# A nanobody against the Fe-S cluster assembly protein IscA

The target was the iron-binding protein IscA from Acidaminobacter.

Target sequence: MLRVETNPETLVEIAKVVEAQEGPKNVRIFVAGYACSGPSLGLALDDVKEADFSHKQGEINFVMDKELFENLGDIKVEFVGNGYLVQPVEQAEGGCGSCSGCGH

Starting nanobody, numbered sequentially along the chain: QVQLQESGGGLVQPGGSLRLSCAASGSLGGFFSLGWYRQAPGKQREQVATIFSGILVYYADSVKGRFTISRDNAKNTVYLQMNSLKPEDTAVYYCNAEEREGNRKIADSWGQGTQVTVSS

This is the structural model for those sequences.
Amino acid sequence: MLRVETNPETLVEIAKVVEAQEGPKNVRIFVAGYACSGPSLGLALDDVKEADFSHKQGEINFVMDKELFENLGDIKVEFVGNGYLVQPVEQAEGGCGSCSGCGH
Amino acid sequence: QVQLQESGGGLVQPGGSLRLSCAASGSLGGFFSLGWYRQAPGKQREQVATIFSGILVYYADSVKGRFTISRDNAKNTVYLQMNSLKPEDTAVYYCNAEEREGNRKIADSWGQGTQVTVSS
């Protein structure tokens, strides 16, 4: 059900963090904030909860709240050198030109 | 090696809030991890919250939902917002930055600590 679009380079970078940290090894996709173009997503190390969908890709188990997934759909996760790009796959066209009113 | 200076600690009543700041002497970019640890009297130092590789976060179970770690790259500052404070949160809080090359830790920087006291 949960699908995460990612690539081998990104999985390697996530694995470095998972291996360095004792404790939960699942990677939660969560809402870190809101931007004009929609929610701003982040990644966290966490336990699997009953309200989650899970998707294992290589050695990495991605988790996401079921209701959040139903609202956002598939998620793209890419390491971009200085961090991770985490966004709904369907966000691409809406994000670039329309943010003039977001302040209030 | 980066220098780290904590601030924002103090005395607060249970249920109160504090925001800790950690000012760095240089850019926050490129660190493997930036985070907060704490040590109560007579206890081992424990990890509280850490940002890995820019946005991947970890929170200790004891602080989930109450504490939020963040950073401001323009100000070279890491923050810990602490809400709903409890007496068991009383400790010296330390800021930490770690650099790695591959799997090898190459630098490990700590601040001097800031005291947080939650009255019982």
């Amino acid at each position: 059900m949960l699908r995460v679009e990612t690539n081998p380079e990104t999985l390697v970078e996530i694995a470095k963090v998972v291996e360095a940290q004792e404790g939960p090894k699942n990677v939660r996709i969560f809402v870190a904030g809101y931007a004009c173009s929609g929610p701003s997503l982040g990644l966290a190390l966490d336990d699997v909860k009953e309200a989650d969908f899970s998707h294992k890709q290589g050695e990495i188990n991605f988790v996401m709240d079921k209701e959040l997934f139903e609202n956002l759909g598939d998620i793209k996760v890419e390491f971009v050198g200085n961090g991770y790009l985490v966004q709904p796959v369907e966000q691409a066209e809406g994000g670039c030109g329309s943010c003039s009113g977001c302040g209030h | 090696q980066v220098q780290l200076q904590e601030s924002g600690g103090g005395l607060v009543q249970p249920g109160g809030s504090l925001r800790l700041s950690c000012a760095a002497s240089g850019s926050l970019g490129g660190f493997f991890s930036l985070g907060w640890y704490r040590q109560a009297p007579g206890k081992q130092r424990e990890q509280v919250a850490t940002i890995f590789s820019g946005i991947l976060v970890y929170y200790a179970d004891s602080v989930k939902g109450r504490f939020t770690i963040s950073r401001d790259n323009a100000k070279n500052t890491v923050y810990l917002q602490m809400n709903s404070l409890k007496p068991e949160d009383t400790a010296v809080y330390y800021c930490n930055a770690e650099e790695r090359e591959g799997n090898r830790k190459i630098a490990d920087s700590w601040g001097q600590g800031t005291q947080v006291t939650v009255s019982s």

All structures and outcomes here came from computation, and none was measured experimentally.

## The CDR2 loop

The first mutant combined Phe52 to Ile with Ile55 to Val, and its predicted binding fell far below that of the starting design. The binder's Phe52 had lain against target Val17 and Gln21, and its Ile55 against target Tyr84. Both replacements removed hydrophobic surface, but the mutant could not be placed reliably, and neither could be blamed alone.

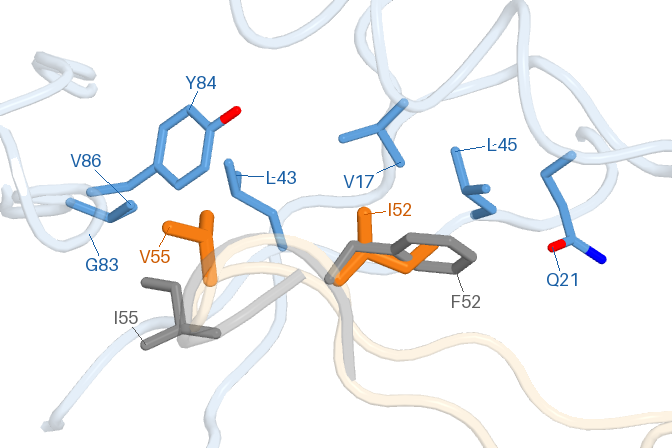
Phe52 to Ile and Ile55 to Val overlaid on the earlier pose near target Val17, Gln21 and Tyr84, with old side chains gray, new ones orange and target residues blue. Throughout, dashed lines are the polar contacts of just the one model drawn; the text follows the consensus of the predictions, so the two can differ.

Next came Ile55 to Val with Tyr58 to Asn, which also hurt predicted binding badly. Tyr58 had covered target Gln21 and Pro24, a surface that a short amide would struggle to span. No dependable pose emerged, and the share owed to Val55 stayed unknown.

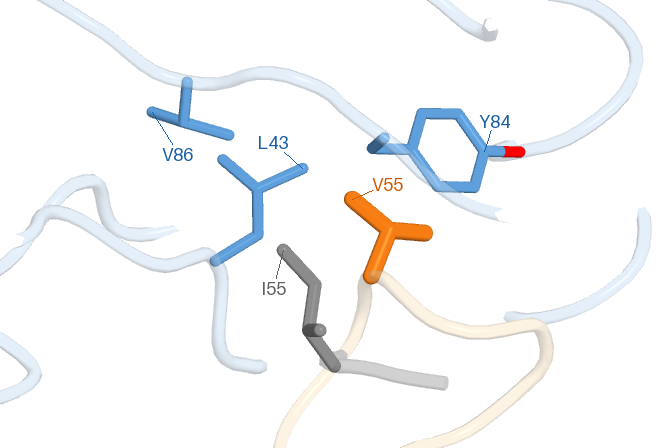
Ile55 to Val, with target Leu43, Tyr84 and Val86.

For Ile55 to Leu, the prediction was a gain of affinity. Leucine gave up the packing on target Tyr84 and only grazed Leu43 and Asn82, so the contacts did not explain the gain. Losing a branch next to the backbone may have eased the loop's conformation. This mutant became the working design.

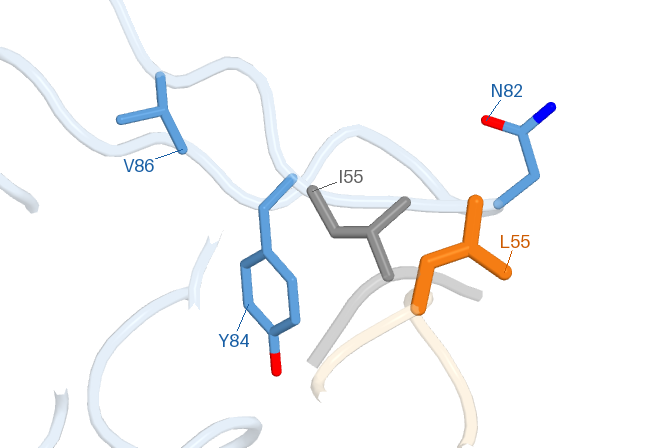
Ile55 to Leu, with target Asn82, Tyr84 and Val86.

## The target helix around Val17

The binder bearing Phe32 to Glu and Val57 to Thr was predicted to engage the target far less tightly than the working design. Phe32, in CDR1, had rested on Lys16, Val17 and Ala20 of the target helix. Val57 had touched target Phe30 and Ala44, while its backbone hydrogen-bonded to those of Leu43 and Leu45. Both mutations brought polar groups to largely nonpolar contacts, a plausible reason that no convincing complex was found.

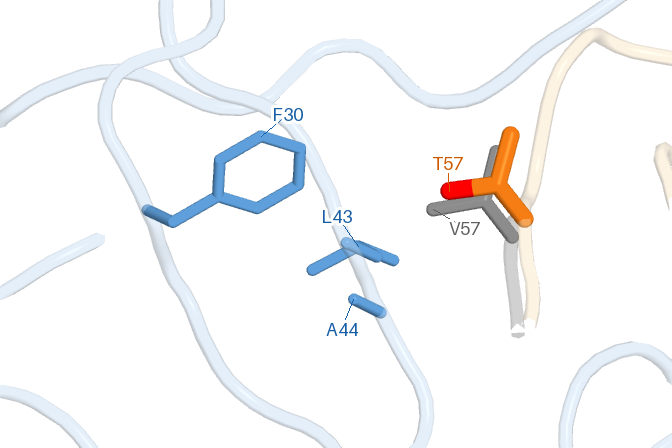
Val57 to Thr overlaid on the earlier pose, with target Phe30, Leu43 and Ala44.

With Phe32 to Tyr alone, modelled binding moved downward. The mutation added only a hydroxyl to the ring on target Lys16, Val17 and Ala20, yet the pose became uncertain. That patch perhaps offered neither room nor a partner for the extra group.

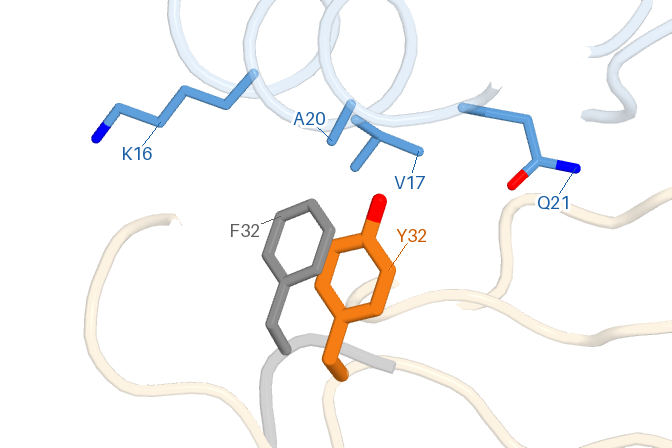
Phe32 to Tyr, with target Lys16, Val17, Ala20 and Gln21.

On the next prediction, Phe32 to Trp would make binding weaker. The indole still covered target Val17 and Ala20 but no longer Lys16. With both larger aromatics falling short, the plain phenyl ring seemed the better match to this face of the helix, and it stayed.

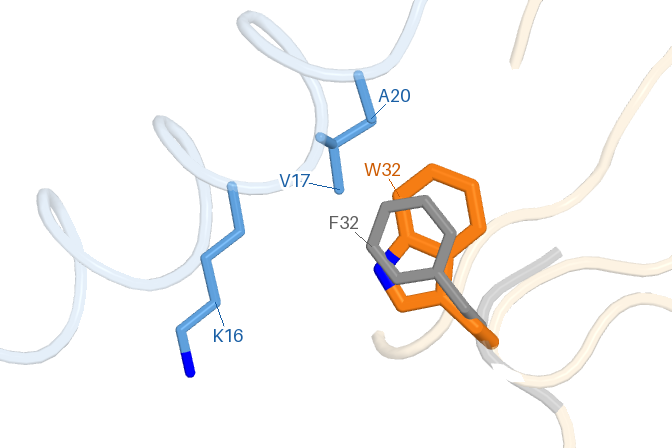
Phe32 to Trp, with target Lys16, Val17 and Ala20.

Gly29 to Ser and Phe52 to Lys were examined together, and the result was a large predicted loss, without a reliable pose. The binder's Gly29 had made no lasting contact, whereas Phe52 had lain on target Val17 and Gln21. A charge against that valine was the likelier culprit, although the pair did not isolate it.

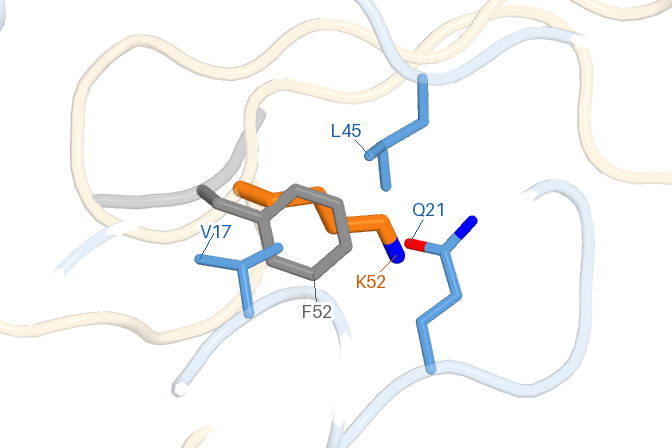
Phe52 to Lys, with target Val17, Gln21 and Leu45.

## CDR2 between the helix and the strands

Leu56 to Glu with Tyr58 to Leu was computed to hurt binding severely. The binder's Leu56 had sat among target Val17, Leu43, Ala44, Leu45 and Tyr84, where burying a carboxylate should be costly. Leu58 also removed the ring from target Gln21 and Pro24. Either could have contributed, and no trustworthy pose was available to tell them apart.

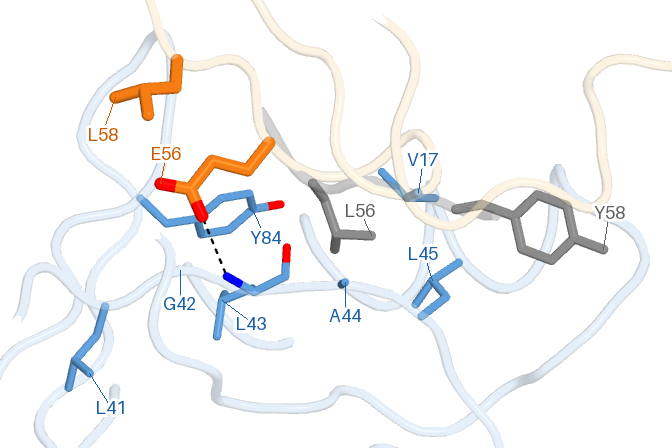
Leu56 to Glu and Tyr58 to Leu, with target residues including Val17, Leu43, Leu45 and Tyr84.

For Phe32 to Asp with Tyr58 to Phe, the predicted outcome was a steep loss of affinity, again with no settled placement. Aspartate put a short, charged group where a ring had covered target Lys16, Val17 and Ala20. Position 58, over target Gln21 and Pro24, lost only its hydroxyl.

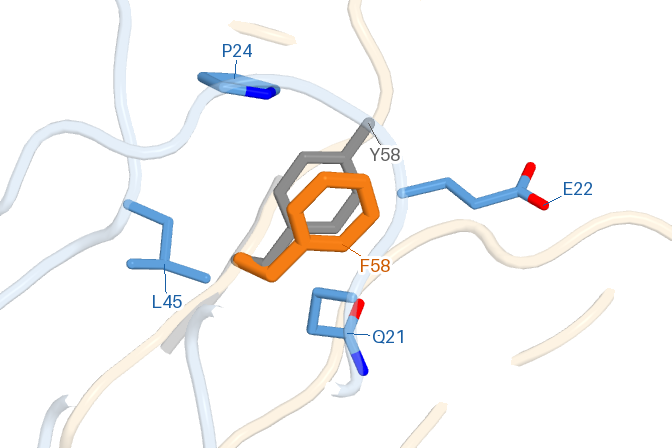
Tyr58 to Phe, with target Gln21, Glu22, Pro24 and Leu45.

The binder bearing only Tyr58 to Phe was expected to hold the target about as tightly as the working design, which kept its tyrosine. The ring still lay on target Gln21 and Pro24, so the hydroxyl appeared dispensable and Asp32 probably caused the previous loss. The binder's Phe32 slipped off target Lys16 here at no evident cost, so that contact alone was unlikely to explain the Trp32 result.

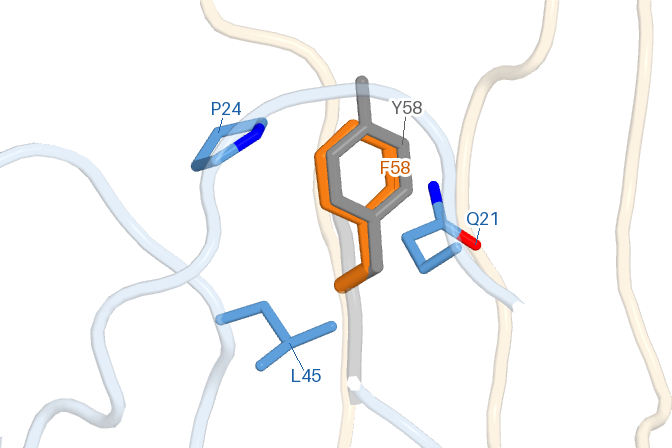
Tyr58 to Phe, with target Gln21, Pro24 and Leu45.

After Phe52 to Tyr and Val57 to Phe, modelled binding moved upward. Tyr52 kept the packing on target Val17 and Gln21 and added a hydrogen bond to Gln21. Phe57 preserved the backbone bonds to target Leu43 and Leu45, though it lacked valine's contacts with Phe30 and Ala44. The new hydrogen bond was an attractive explanation, but the mutations were not separated. Both entered the working design.

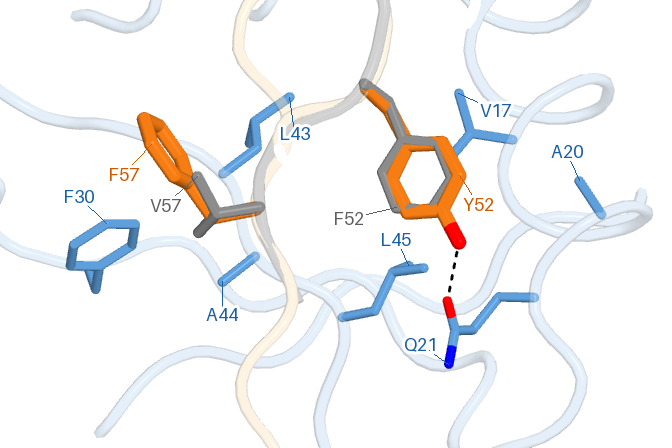
Phe52 to Tyr and Val57 to Phe, with target residues including Val17, Gln21, Phe30 and Leu45.

Ser53 to Arg with Leu55 to Gly would, on prediction, make binding stronger. Ser53 had brushed target Val17 and Tyr84, and Arg53 brushed only Tyr84. Gly55, like the leucine, skimmed target Leu43, and now Tyr84 too. The clearer change was that the binder's Phe57 settled onto target Phe30 and Ala44. Glycine may have let the loop seat itself better, but the gain belonged to the pair, and both were carried forward.

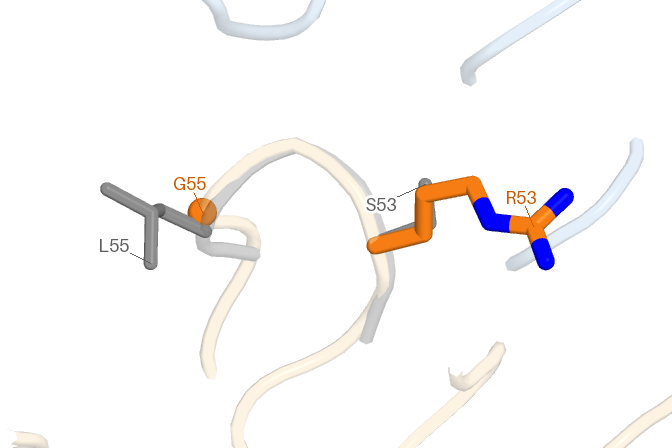
Ser53 to Arg and Leu55 to Gly, with no target residue close enough to be drawn.

When Leu56 to Ile was examined, the result was a predicted gain over the working design. Isoleucine kept target Val17, Leu43, Ala44, Leu45 and Tyr84 but lost Ile14, and the binder's Phe57 left target Phe30. These contacts did not account for the gain, though isoleucine's preference for an extended backbone might have supported the adjacent strand pairing. Ile56 joined the working design, in whose model Arg53 formed a salt bridge with target Glu13.

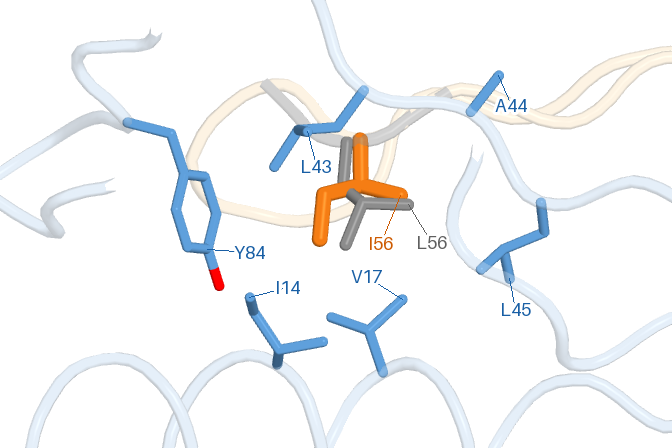
Leu56 to Ile, with target Ile14, Val17, Leu43, Ala44, Leu45 and Tyr84.

## Around target Gln21 and Lys16

Then came Phe32 to Ser with Tyr58 to Ile, which hurt predicted binding greatly. Ser32 lost hold of the target helix, and Ile58 touched target Gln21 and Leu45 but missed Pro24. Although the binder's Phe57 regained target Phe30, its Gln47 and Tyr52 both lost their hydrogen bonds to Gln21, and the Arg53 salt bridge broke. The two rings had apparently helped to position these polar contacts.

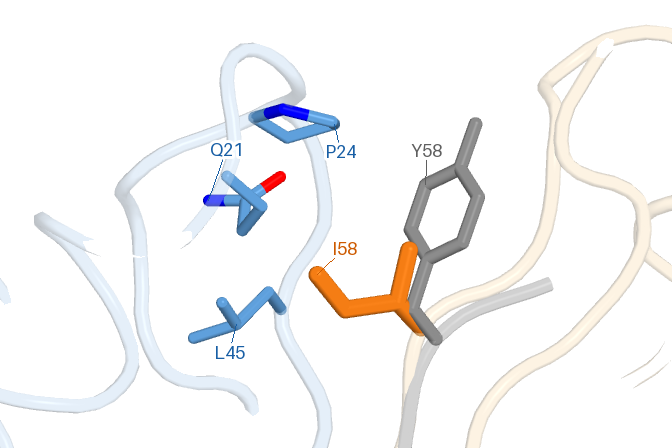
Tyr58 to Ile, with target Gln21, Pro24 and Leu45.

For Tyr58 to Thr with Arg100 to Ser, the prediction was a large loss of affinity. Thr58 reached only target Leu45, leaving Gln21 and Pro24. In CDR3, Ser100 lost the arginine's faint contact with target Lys16 and Ala20. Both hydrogen bonds to target Gln21 vanished again, this time with Phe32 present. That suggested the ring at 58 helped to hold Gln21, although Ser100 could have contributed.

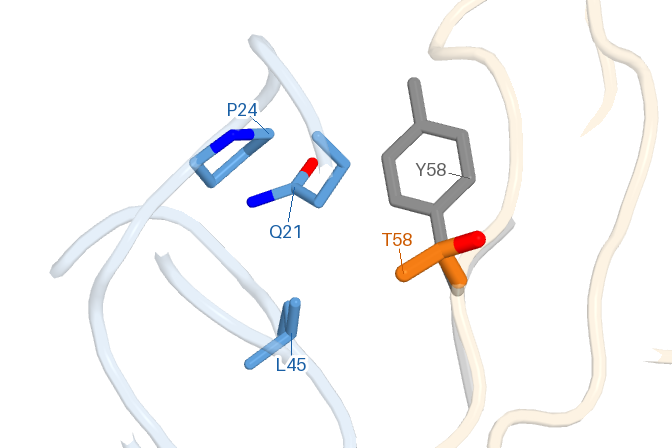
Tyr58 to Thr, with target Gln21, Pro24 and Leu45.

The binder bearing Gly29 to Ser and Asn103 to Leu was predicted to bind about as tightly as the working design, and neither mutation was kept. Ser29, like glycine, made no persistent contact. Leu103, in CDR3, lay against target Lys16 and Glu19, where asparagine had only brushed Lys16. Packing on such flexible, charged side chains probably offered little. The apparent tolerance of Ser29 also strengthened the earlier case against Lys52.

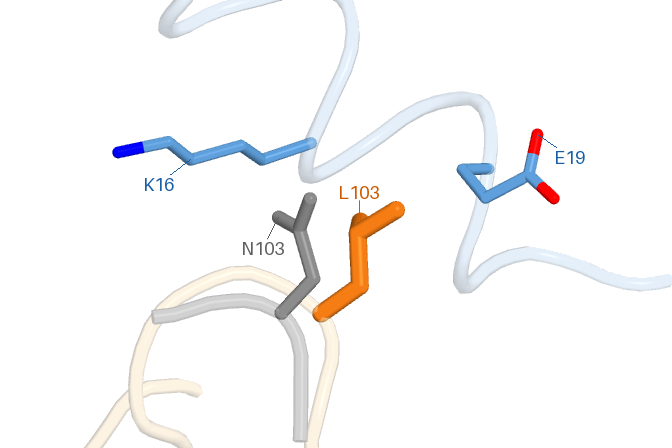
Asn103 to Leu, with target Lys16 and Glu19.

With Tyr52 to Gly, modelled binding moved sharply downward. Tyrosine had packed on target Val17, Gln21 and Leu45 and hydrogen-bonded to Gln21, and glycine kept none of this. The binder's Arg53 also drew away from target Glu13 and Lys16, and renewed contact between Phe57 and target Phe30 did not compensate. As a single mutation, this showed directly how much the predicted interface depended on Tyr52.

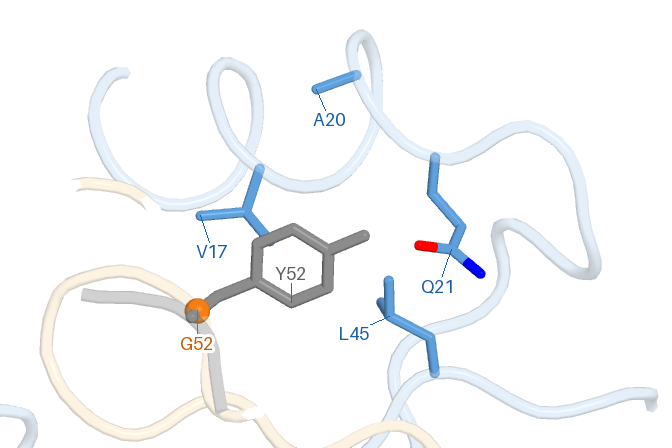
Tyr52 to Gly, with target Val17, Ala20, Gln21 and Leu45.

Tyr52 to Trp with Ile56 to Lys would, by the model, make binding much weaker. Tryptophan brought more bulk and no hydroxyl to the site beside target Gln21. Lysine put a charge into the pocket lined by target Val17, Leu43, Leu45 and Tyr84. Both were plausible liabilities, but no credible pose was obtained and their effects could not be separated.

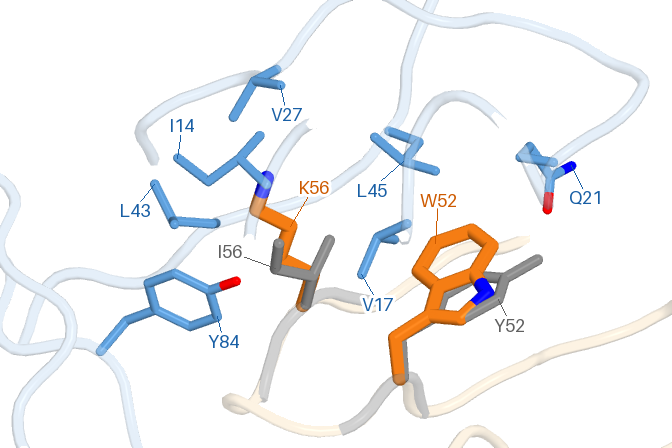
Tyr52 to Trp and Ile56 to Lys overlaid on the earlier pose, with target residues including Val17, Gln21, Leu43 and Tyr84.

## The interface as a whole

The best design carried Phe52 to Tyr, Ser53 to Arg, Ile55 to Gly, Leu56 to Ile and Val57 to Phe, all in CDR2. It was predicted to bind far better than the start, with a confidently modelled interface.

Final sequence: QVQLQESGGGLVQPGGSLRLSCAASGSLGGFFSLGWYRQAPGKQREQVATIYRGGIFYYADSVKGRFTISRDNAKNTVYLQMNSLKPEDTAVYYCNAEEREGNRKIADSWGQGTQVTVSS

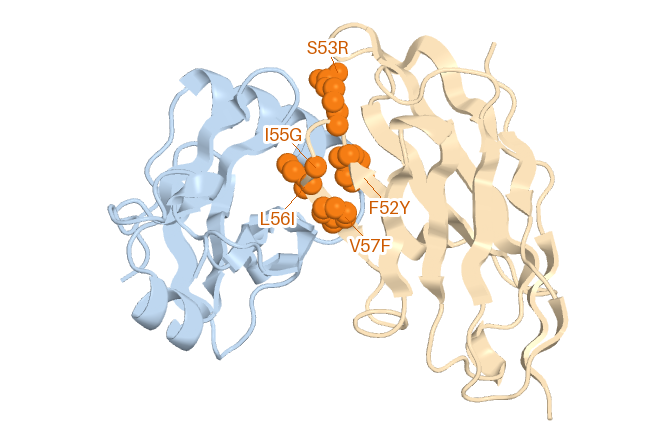
The whole final complex, with the target pale blue, the binder pale orange and side chains that differ from the start as orange spheres.

The predictions favored a CDR2 that paired with the target's backbone, through binder residue 57 to Leu43 and Leu45 and through Gly54 to Tyr84. Between those, they favored a branched aliphatic side chain at 56, isoleucine over leucine, in the pocket formed by target Val17, Leu43, Ala44, Leu45 and Tyr84. Position 55 needed no large side chain, and Phe suited 57. Arg53 reached target Glu13, though it also sat near Lys16 and its own contribution was never isolated.

Along the target helix, three binder rings were preferred: Phe32 on Val17 and Ala20, Tyr52 on Val17 with a hydrogen bond to Gln21, and Tyr or Phe at 58 over Gln21 and the adjoining Pro24. The predictions argued against removing those rings or enlarging the one at 32. Every mutant with a charge at 32, 52 or 56 also fared badly, although each carried a second mutation, and extra hydrophobic contact from CDR3 at the charged rim brought no predicted benefit.